# Shaping a nanobody against a bacteriocin immunity protein

The target, a bacteriocin immunity protein from Companilactobacillus: MNEVISSVNTLLGEFNSTFSDSAIEMEIKKKISKAYISINKLESTKEKYNEIPHALIPLDDFLMQAAVSKKYHFSPEQDRIIKEYKHAYSKSHSGSLGAVLNAAALFHP

The starting binder, a nanobody (VHH): QVQLVESGGGLVQPGRSLRLSCAASGYDISSKSMAWYRQAPGKQRELVASIYQLGFIEYADSVKGRFTISRDNGKNTVYLQMNSLKPEDTAVYYCNVLGDKYWGQGTQVTVSS

The predicted pose of the binder on its target:
């Protein structure tokens, strides 16, 4: 549990640092911030771990819509980070969230 | 010994500003998420502002646009800049490591004409 939480936190921070100040990038950074805070405001490791799927869904929905609408083109580094945090979570939380995260990856081969 | 020392409180008139400081010793705040809380007499302690380890910041709705949290890792200190102070901001202000049980002693802020 701690390793997954640490990996997700590190990857969200790295992801955030790849964006600049355009309107769409500022909205992406806001979604990253909300996801990070939702996880890390909780007290226990178990609570944080269980929150990860709920925290990531709004972010991943926005990223998918931005990619599908071609409002933003993710860099190779951004695509790597997205794949890595999805892998870090989906390996430990198989099922419906894994399907959502995998669908988003199909937009960024 | 781990210690957090709040300072910068006082008696001020409405509309004025104060800057609170939270100096940490015994550990490095750069690896911690830090927060300011406040408690008015007869009320529950409430979160005012948080600055997370990776720099993400959250404010209570009641202070957004008036208060600013920041930190100086070189001085191992967290700050709360409080502008446009109102009587309802009157409280003891506490600094804490978010998710830790350690509490500073607090600093009194009183906003009164």
């Amino acid at each position: 549990m701690n390793e997954v939480i640490s990996s997700v936190n590190t990857l969200l921070g790295e992801f955030n640092s790849t964006f600049s100040d355009s309107a769409i990038e500022m909205e992406i950074k806001k979604k990253i911030s909300k996801a990070y805070i939702s996880i890390n405001k909780l007290e226990s490791t178990k609570e944080k771990y269980n929150e990860i799927p709920h925290a990531l869904i709004p972010l991943d929905d926005f990223l998918m819509q931005a990619a599908v609408s071609k409002k933003y083109h993710f860099s190779p580094e951004q695509d790597r980070i997205i794949k890595e945090y999805k892998h870090a979570y989906s390996k430990s939380h198989s099922g419906s969230l894994g399907a959502v995260l995998n669908a988003a990856a199909l937009f960024h081969p | 010994q781990v210690q957090l020392v709040e300072s910068g409180g006082g008696l001020v008139q409405p509309g004025r500003s104060l800057r609170l400081s939270c100096a940490a010793s015994g550990y490095d705040i750069s690896s911690k998420s830090m927060a300011w809380y406040r408690q008015a007499p007869g009320k529950q302690r409430e979160l005012v502002a948080s600055i997370y380890q990776l720099g993400f910041i959250e404010y209570a709705d009641s202070v957004k646009g008036r208060f600013t949290i920041s930190r100086d890792n070189g001085k191992n200190t967290v700050y709360l800049q409080m502008n446009s102070l109102k009587p309802e901001d009157t409280a003891v202000y506490y600094c804490n490591v978010l998710g830790d049980k350690y509490w500073g002693q607090g600093t009194q802020v009183t906003v009164s004409s």

The site was a largely helical surface of the target, which the nanobody met mainly with its CDR2 loop. There, binder residues Tyr52, Leu54, Phe56 and Glu58 gathered around the target's Tyr36 and Ile37, while CDR3 lay at the edge of the site. Residues are numbered sequentially along each chain, without an antibody numbering scheme.

Every structure and outcome here came from computer prediction, and nothing was measured in a lab. Each variant made one change to the current lead, meaning the best design so far, and was compared with it.

## The CDR3 loop

The first change, G99I, put a branched hydrocarbon side chain on the binder's Gly99, which had only grazed the target's Glu43. Predicted binding stayed about the same, and the starting design remained the current lead. Ile99 found no lasting contact with the target, so the added bulk apparently had nothing to rest on.

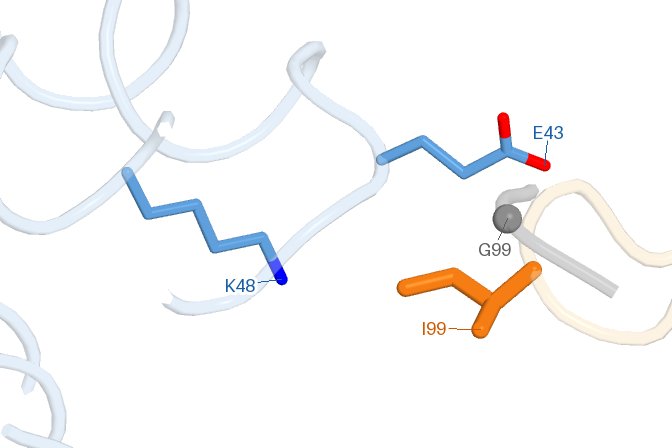
G99I, with the old binder residue in gray, the new one in orange, and the target's Glu43 and Lys48 in blue. Throughout, dashed lines are the polar contacts of just the one model drawn; the text counts only contacts that most of the models share.

Next door, D100T removed the negative charge of the binder's Asp100, which had no consistent contact with the target. The variant was a poorer predicted binder and could not be placed on the target with confidence. Direct contacts did not explain this, though the aspartate may have helped shape the loop.

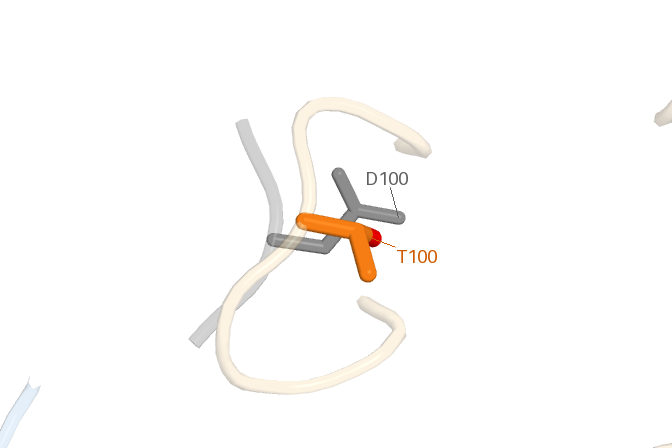
D100T, with no target residue near enough to be drawn.

## CDR2 around the target's Tyr36

The binder's Tyr52 lay against Tyr36, Ile37 and Asn40 of the target, and Y52W exchanged its phenol ring for a larger indole. The modelled interface deteriorated. No reliable binding arrangement emerged, perhaps because the wider ring fitted poorly against this stretch of helix.

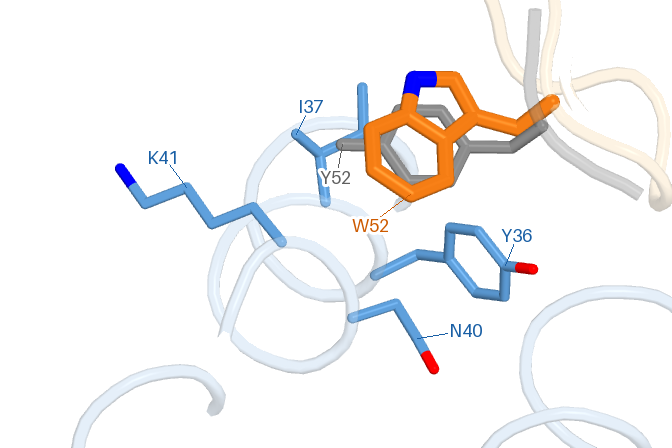
Y52W beside the target's Tyr36, Ile37, Asn40 and Lys41.

Y52H offered the same target residues a smaller, more polar ring in place of the tyrosine. This change was computed to be unfavorable, and it left the nanobody's position uncertain. Histidine probably covered less of the nonpolar surface of Tyr36 and Ile37, so Tyr52 stayed.

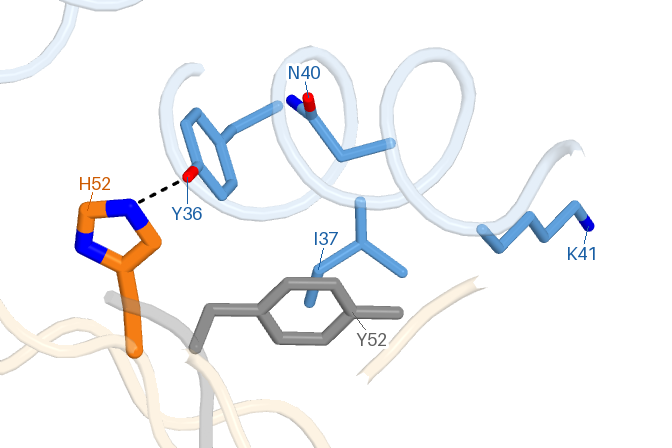
Y52H with target residues Tyr36, Ile37, Asn40 and Lys41.

L54F placed an aromatic ring at binder position 54, where leucine had touched only the target's Tyr36. The variant was predicted to bind far more tightly and became the current lead. Phe54 kept the Tyr36 contact and also reached Asn9, Thr10 and Gly13 of the target. Glycine has no side chain and leaves a shallow hollow on a helix, which likely gave the flat ring a place to lie.

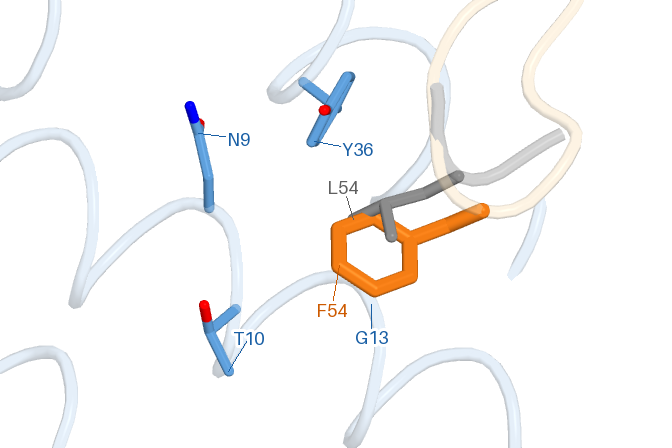
L54F among the target's Asn9, Thr10, Gly13 and Tyr36.

With Phe54 carried forward, F56L replaced the ring of the binder's Phe56, which had spanned target residues Asn16, Ile32, Ser33, Tyr36 and Ile37. The modelled interface deteriorated sharply. The nanobody docked in a different way, with Leu56 against the target's Lys29 and Lys30. A smaller hydrophobic side chain seemed unable to hold the original site.

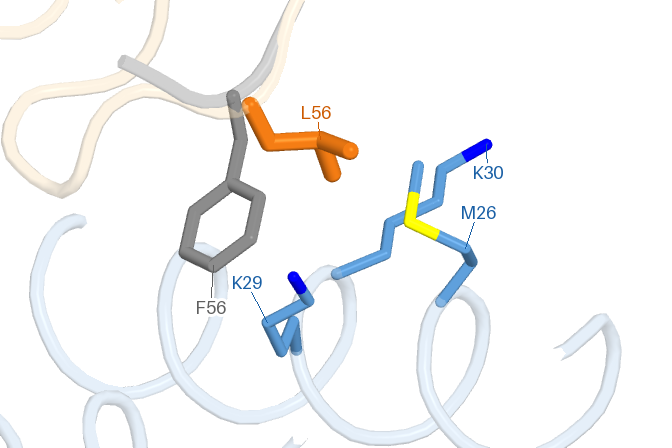
F56L near the target's Met26, Lys29 and Lys30, with the old binder superimposed on the new pose.

In the current lead, the binder's Tyr52 touched the target's Lys41 as well as Tyr36, Ile37 and Asn40. Y52I made this side chain shorter and branched, and the result was a poorer predicted binder. The nanobody shifted, bringing Ile52 against the target's Ser33, Tyr36 and Ile37, while the binder's own Ser33 gained a hydrogen bond to Tyr36. Phe54 traded the target's Asn9 and Thr10 for Asn16, and Phe56 traded Asn16 for Lys30. The new contacts apparently did not make up for displacing both rings.

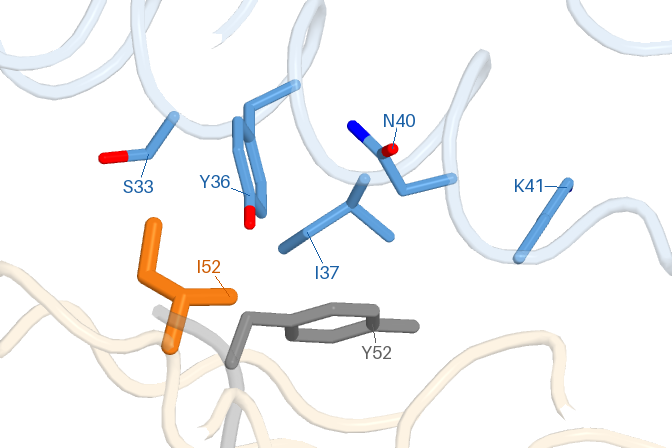
Y52I alongside the target's Ser33, Tyr36, Ile37, Asn40 and Lys41.

F56Y added just a hydroxyl to the binder ring that sat between the target's Asn16 and the helix bearing Ile32 and Ile37. The variant was predicted to bind much more weakly, and no dependable pose was found. The ring's tip may have had neither room for an oxygen nor a suitable hydrogen-bond partner for it.

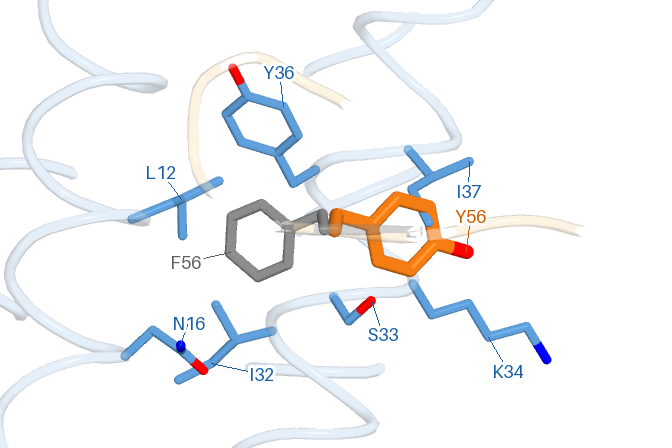
F56Y overlaid on the earlier design's pose, with target residues including Leu12, Asn16, Ile32 and Ile37.

## Around the target's Asn40 and Lys41

In CDR3, the binder's Leu98 brushed the target's Asn40 and Lys41, and L98H replaced it with a polar ring. The modelled interface was essentially unchanged, so the leucine was retained. His98 only skimmed Lys41, suggesting that this position was too peripheral for the swap to matter.

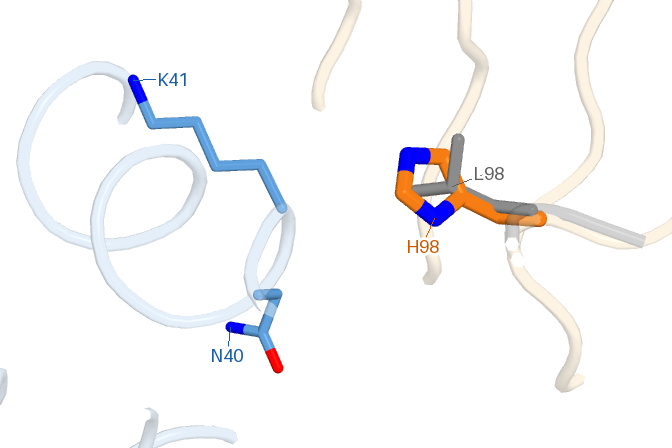
L98H next to the target's Asn40 and Lys41.

Y52W then came up again, this time with Phe54 present and Tyr52 resting on the target's Tyr36, Ile37, Asn40 and Lys41. It was computed to be strongly unfavorable. Trp52 touched the same residues, but the nanobody moved. The contacts alone did not account for the loss, although making room for the indole may have disturbed the fit nearby.

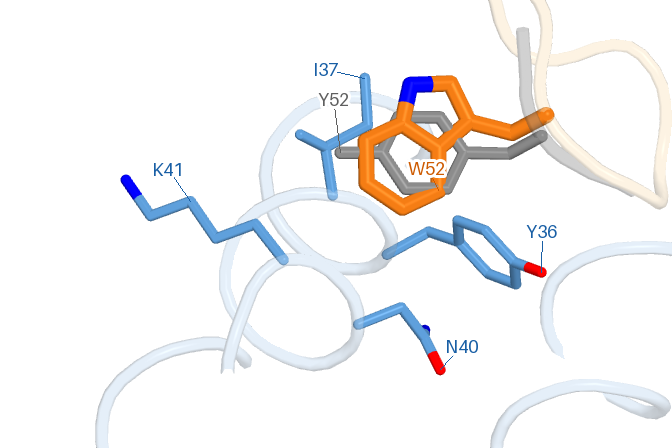
Y52W in the Phe54 design, with the target's Tyr36, Ile37, Asn40 and Lys41.

## CDR2 along the helical face

F56Q put a flexible, polar amide where the binder's Phe56 had nestled among the target's Asn16, Ile32, Ser33, Tyr36 and Ile37. This was a far poorer predicted binder, with no convincing placement on the target. Glutamine presumably could not reproduce the broad nonpolar face that the ring had presented to the isoleucines and tyrosine.

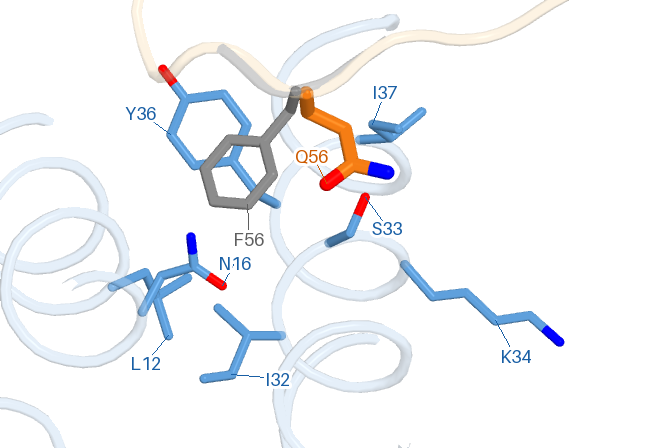
F56Q superimposed on the earlier design's pose, with target residues including Asn16, Ile32, Ser33, Tyr36 and Ile37.

Y52R introduced a long, positively charged side chain in place of the binder tyrosine that covered the target's Tyr36, Ile37, Asn40 and Lys41. Predicted binding fell steeply, and the geometry of the complex became uncertain. Lost ring packing was a likely cause, possibly compounded by repulsion from Lys41.

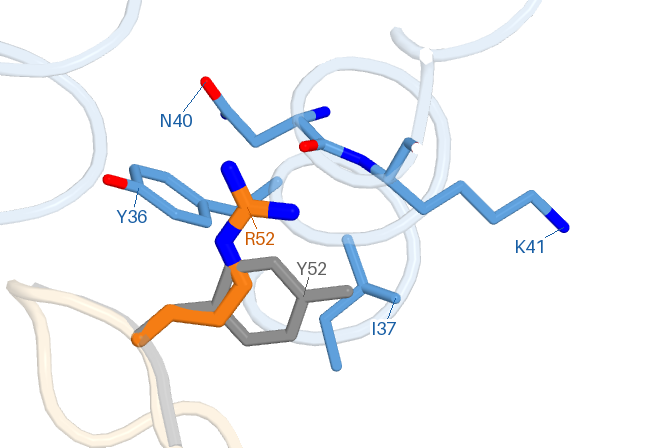
Y52R laid onto the earlier design's pose, beside the target's Tyr36, Ile37, Asn40 and Lys41.

The binder's Glu58 leaned on the target's Ile37, and E58W gave that hydrophobic residue a large aromatic neighbor. The variant was predicted to bind more weakly. Trp58 still touched only Ile37, so its bulk brought no new partners, but the contacts did not reveal why glutamate did better.

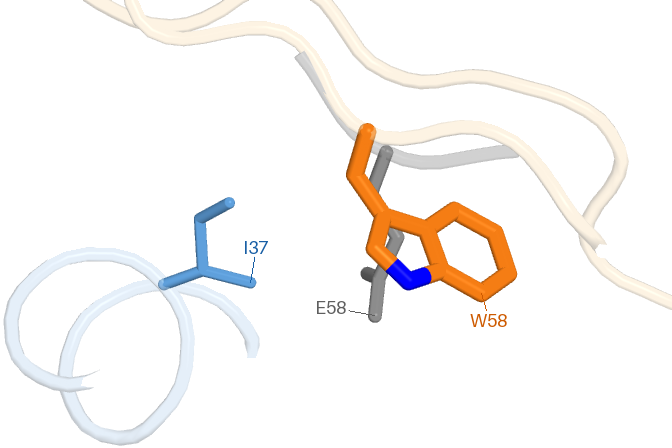
E58W beside the target's Ile37.

F54V shortened the binder side chain that bridged from the target's Tyr36 to Asn9, Thr10 and Gly13. The modelled interface deteriorated greatly, and the nanobody had no well-defined position. Valine, shorter even than the original leucine, probably could not span that gap.

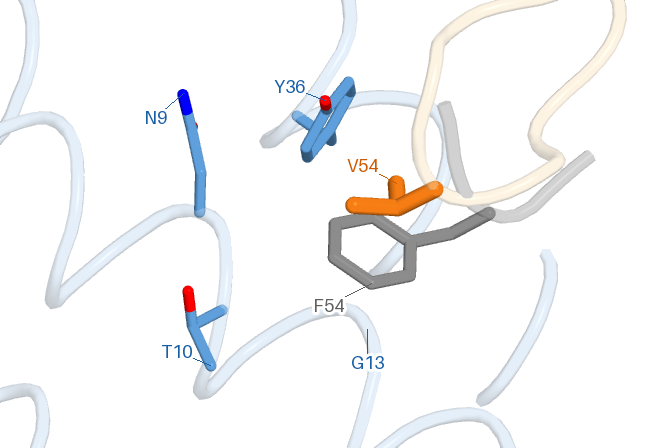
F54V with target residues Asn9, Thr10, Gly13 and Tyr36.

Y52E set a negative charge where the binder's tyrosine had met the target's Tyr36, Ile37, Asn40 and Lys41. The change was computed to be highly unfavorable and gave no trustworthy pose. Any attraction to Lys41 seemed too little to offset losing the ring and bringing a carboxylate close to nonpolar surface.

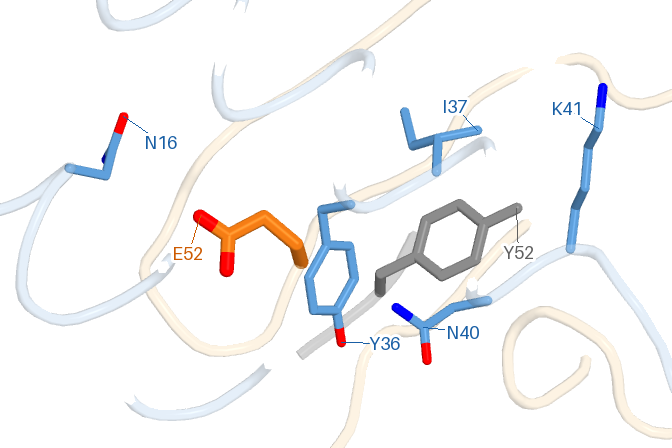
Y52E overlaid on the earlier design's pose, with the target's Asn16, Tyr36, Ile37, Asn40 and Lys41.

## The flanks of the site

L98V trimmed the CDR3 leucine that lightly touched the target's Asn40 and Lys41. It made no appreciable difference to predicted binding and was not carried forward. Val98 did settle against Lys41, but with leucine, histidine and valine all faring alike, that contact appeared to count for little.

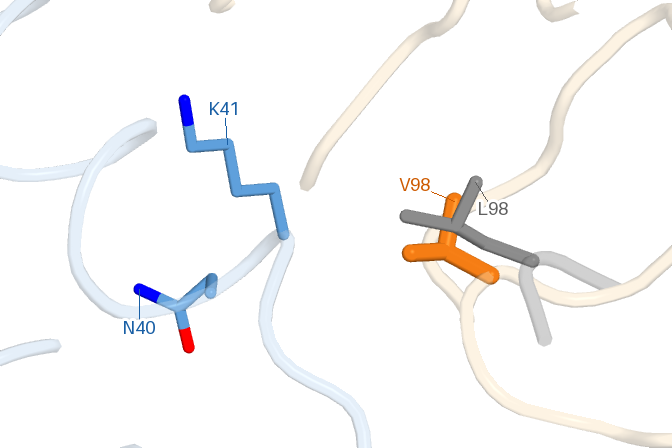
L98V near the target's Asn40 and Lys41.

On the other flank, F54R substituted arginine for the binder ring lying on the target's Asn9, Thr10, Gly13 and Tyr36. The variant was a much poorer predicted binder. Arg54 formed a hydrogen bond to Thr10 and packed against Thr10 and Tyr36, but lost Asn9 and Gly13. An exposed hydrogen bond competes with water, and this one was probably worth less than a ring fitted over the glycine.

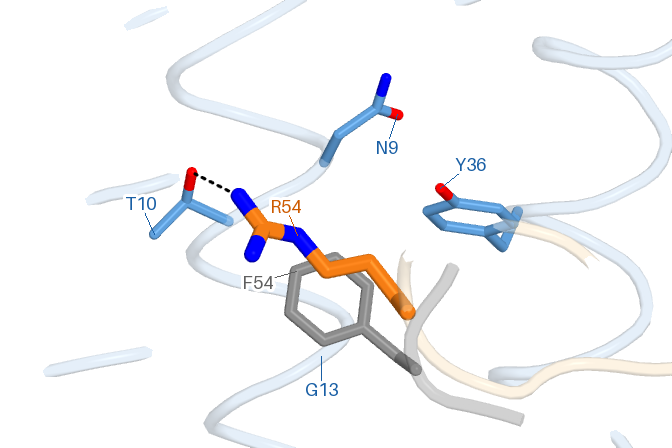
F54R among the target's Asn9, Thr10, Gly13 and Tyr36.

Back in CDR3, G99H put an imidazole ring on the binder's Gly99, which had made only glancing contact with the target's Glu43. The modelled interface improved, and this variant became the current lead. His99 formed a hydrogen bond to the backbone of the target's Lys41 and rested against Glu43. Backbone groups often have spare hydrogen-bonding capacity where a helix gives way to a loop, which may explain why histidine helped where isoleucine had not.

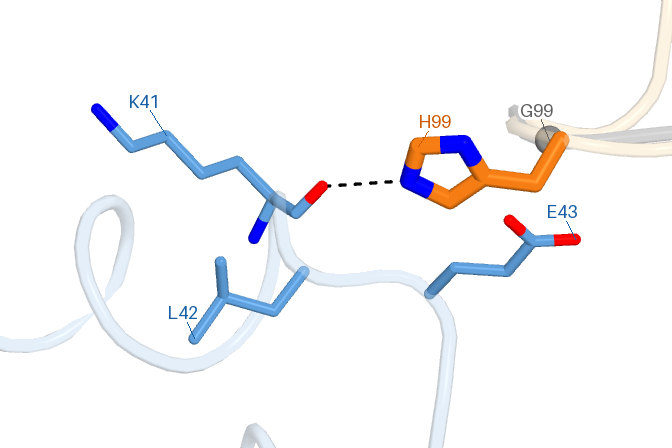
G99H with the target's Lys41, Leu42 and Glu43.

H99L exchanged that histidine, with its contacts to the target's Lys41 backbone and Glu43, for a nonpolar side chain of similar size. The variant was predicted to bind far more weakly and could not be positioned reliably, so His99 stayed. Leucine's side chain cannot form the hydrogen bond, which likely contributed. The contacts did not explain why leucine unsettled the whole complex when glycine and isoleucine had been tolerated.

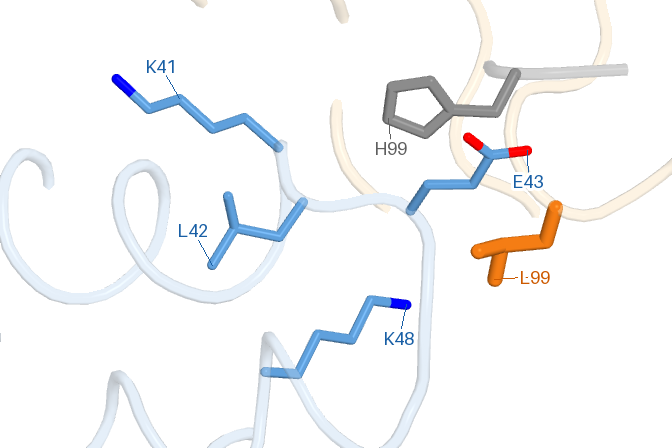
H99L laid onto the earlier design's pose, near the target's Lys41, Leu42, Glu43 and Lys48.

## The whole interface

The best design overall carried L54F and G99H. It was a far better predicted binder than the starting nanobody, and its interface was modelled with confidence.

Its sequence: QVQLVESGGGLVQPGRSLRLSCAASGYDISSKSMAWYRQAPGKQRELVASIYQFGFIEYADSVKGRFTISRDNGKNTVYLQMNSLKPEDTAVYYCNVLHDKYWGQGTQVTVSS

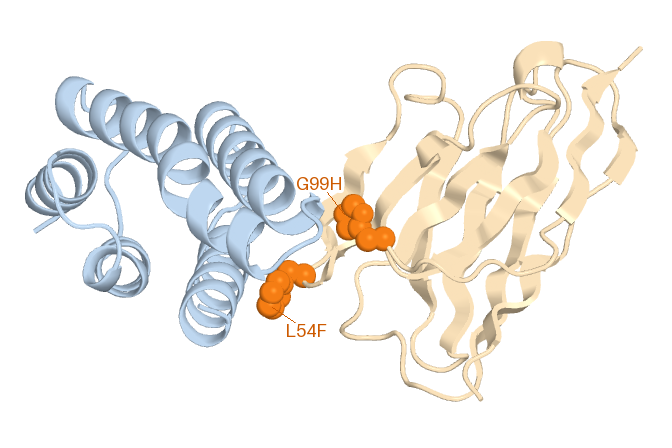
The final complex, with the target in pale blue, the binder in pale orange, and the side chains changed by L54F and G99H as orange spheres.

For this target, the predictions favored an aromatic cluster in CDR2, fitted around the target's Tyr36 and Ile37. Binder position 52 did best with tyrosine, lying along the helix toward Asn40 and Lys41. Position 54 favored phenylalanine, which reached across to the target's Asn9, Thr10 and Gly13. Position 56 also favored phenylalanine, which in the final model touched Gly13, Asn16, Ile32, Ser33, Tyr36 and Ile37 of the target.

At the rim, the predictions favored histidine at binder position 99, where it could hydrogen-bond to the target's Lys41 backbone. They also supported keeping the binder's Glu58 and Asp100, though each was compared with only one alternative. Position 98 accepted leucine, histidine or valine about equally.

The changes to avoid, by these predictions, were those that altered the shape or polarity of the central rings: a different ring, a branched chain or either charge at 52, a shorter side chain or arginine at 54, and leucine, glutamine or even an added hydroxyl at 56. Extra hydrophobic bulk at 58 or 99 brought no computed benefit either. The modelled gains came from side chains that reached new parts of the target while leaving the existing CDR2 contacts in place.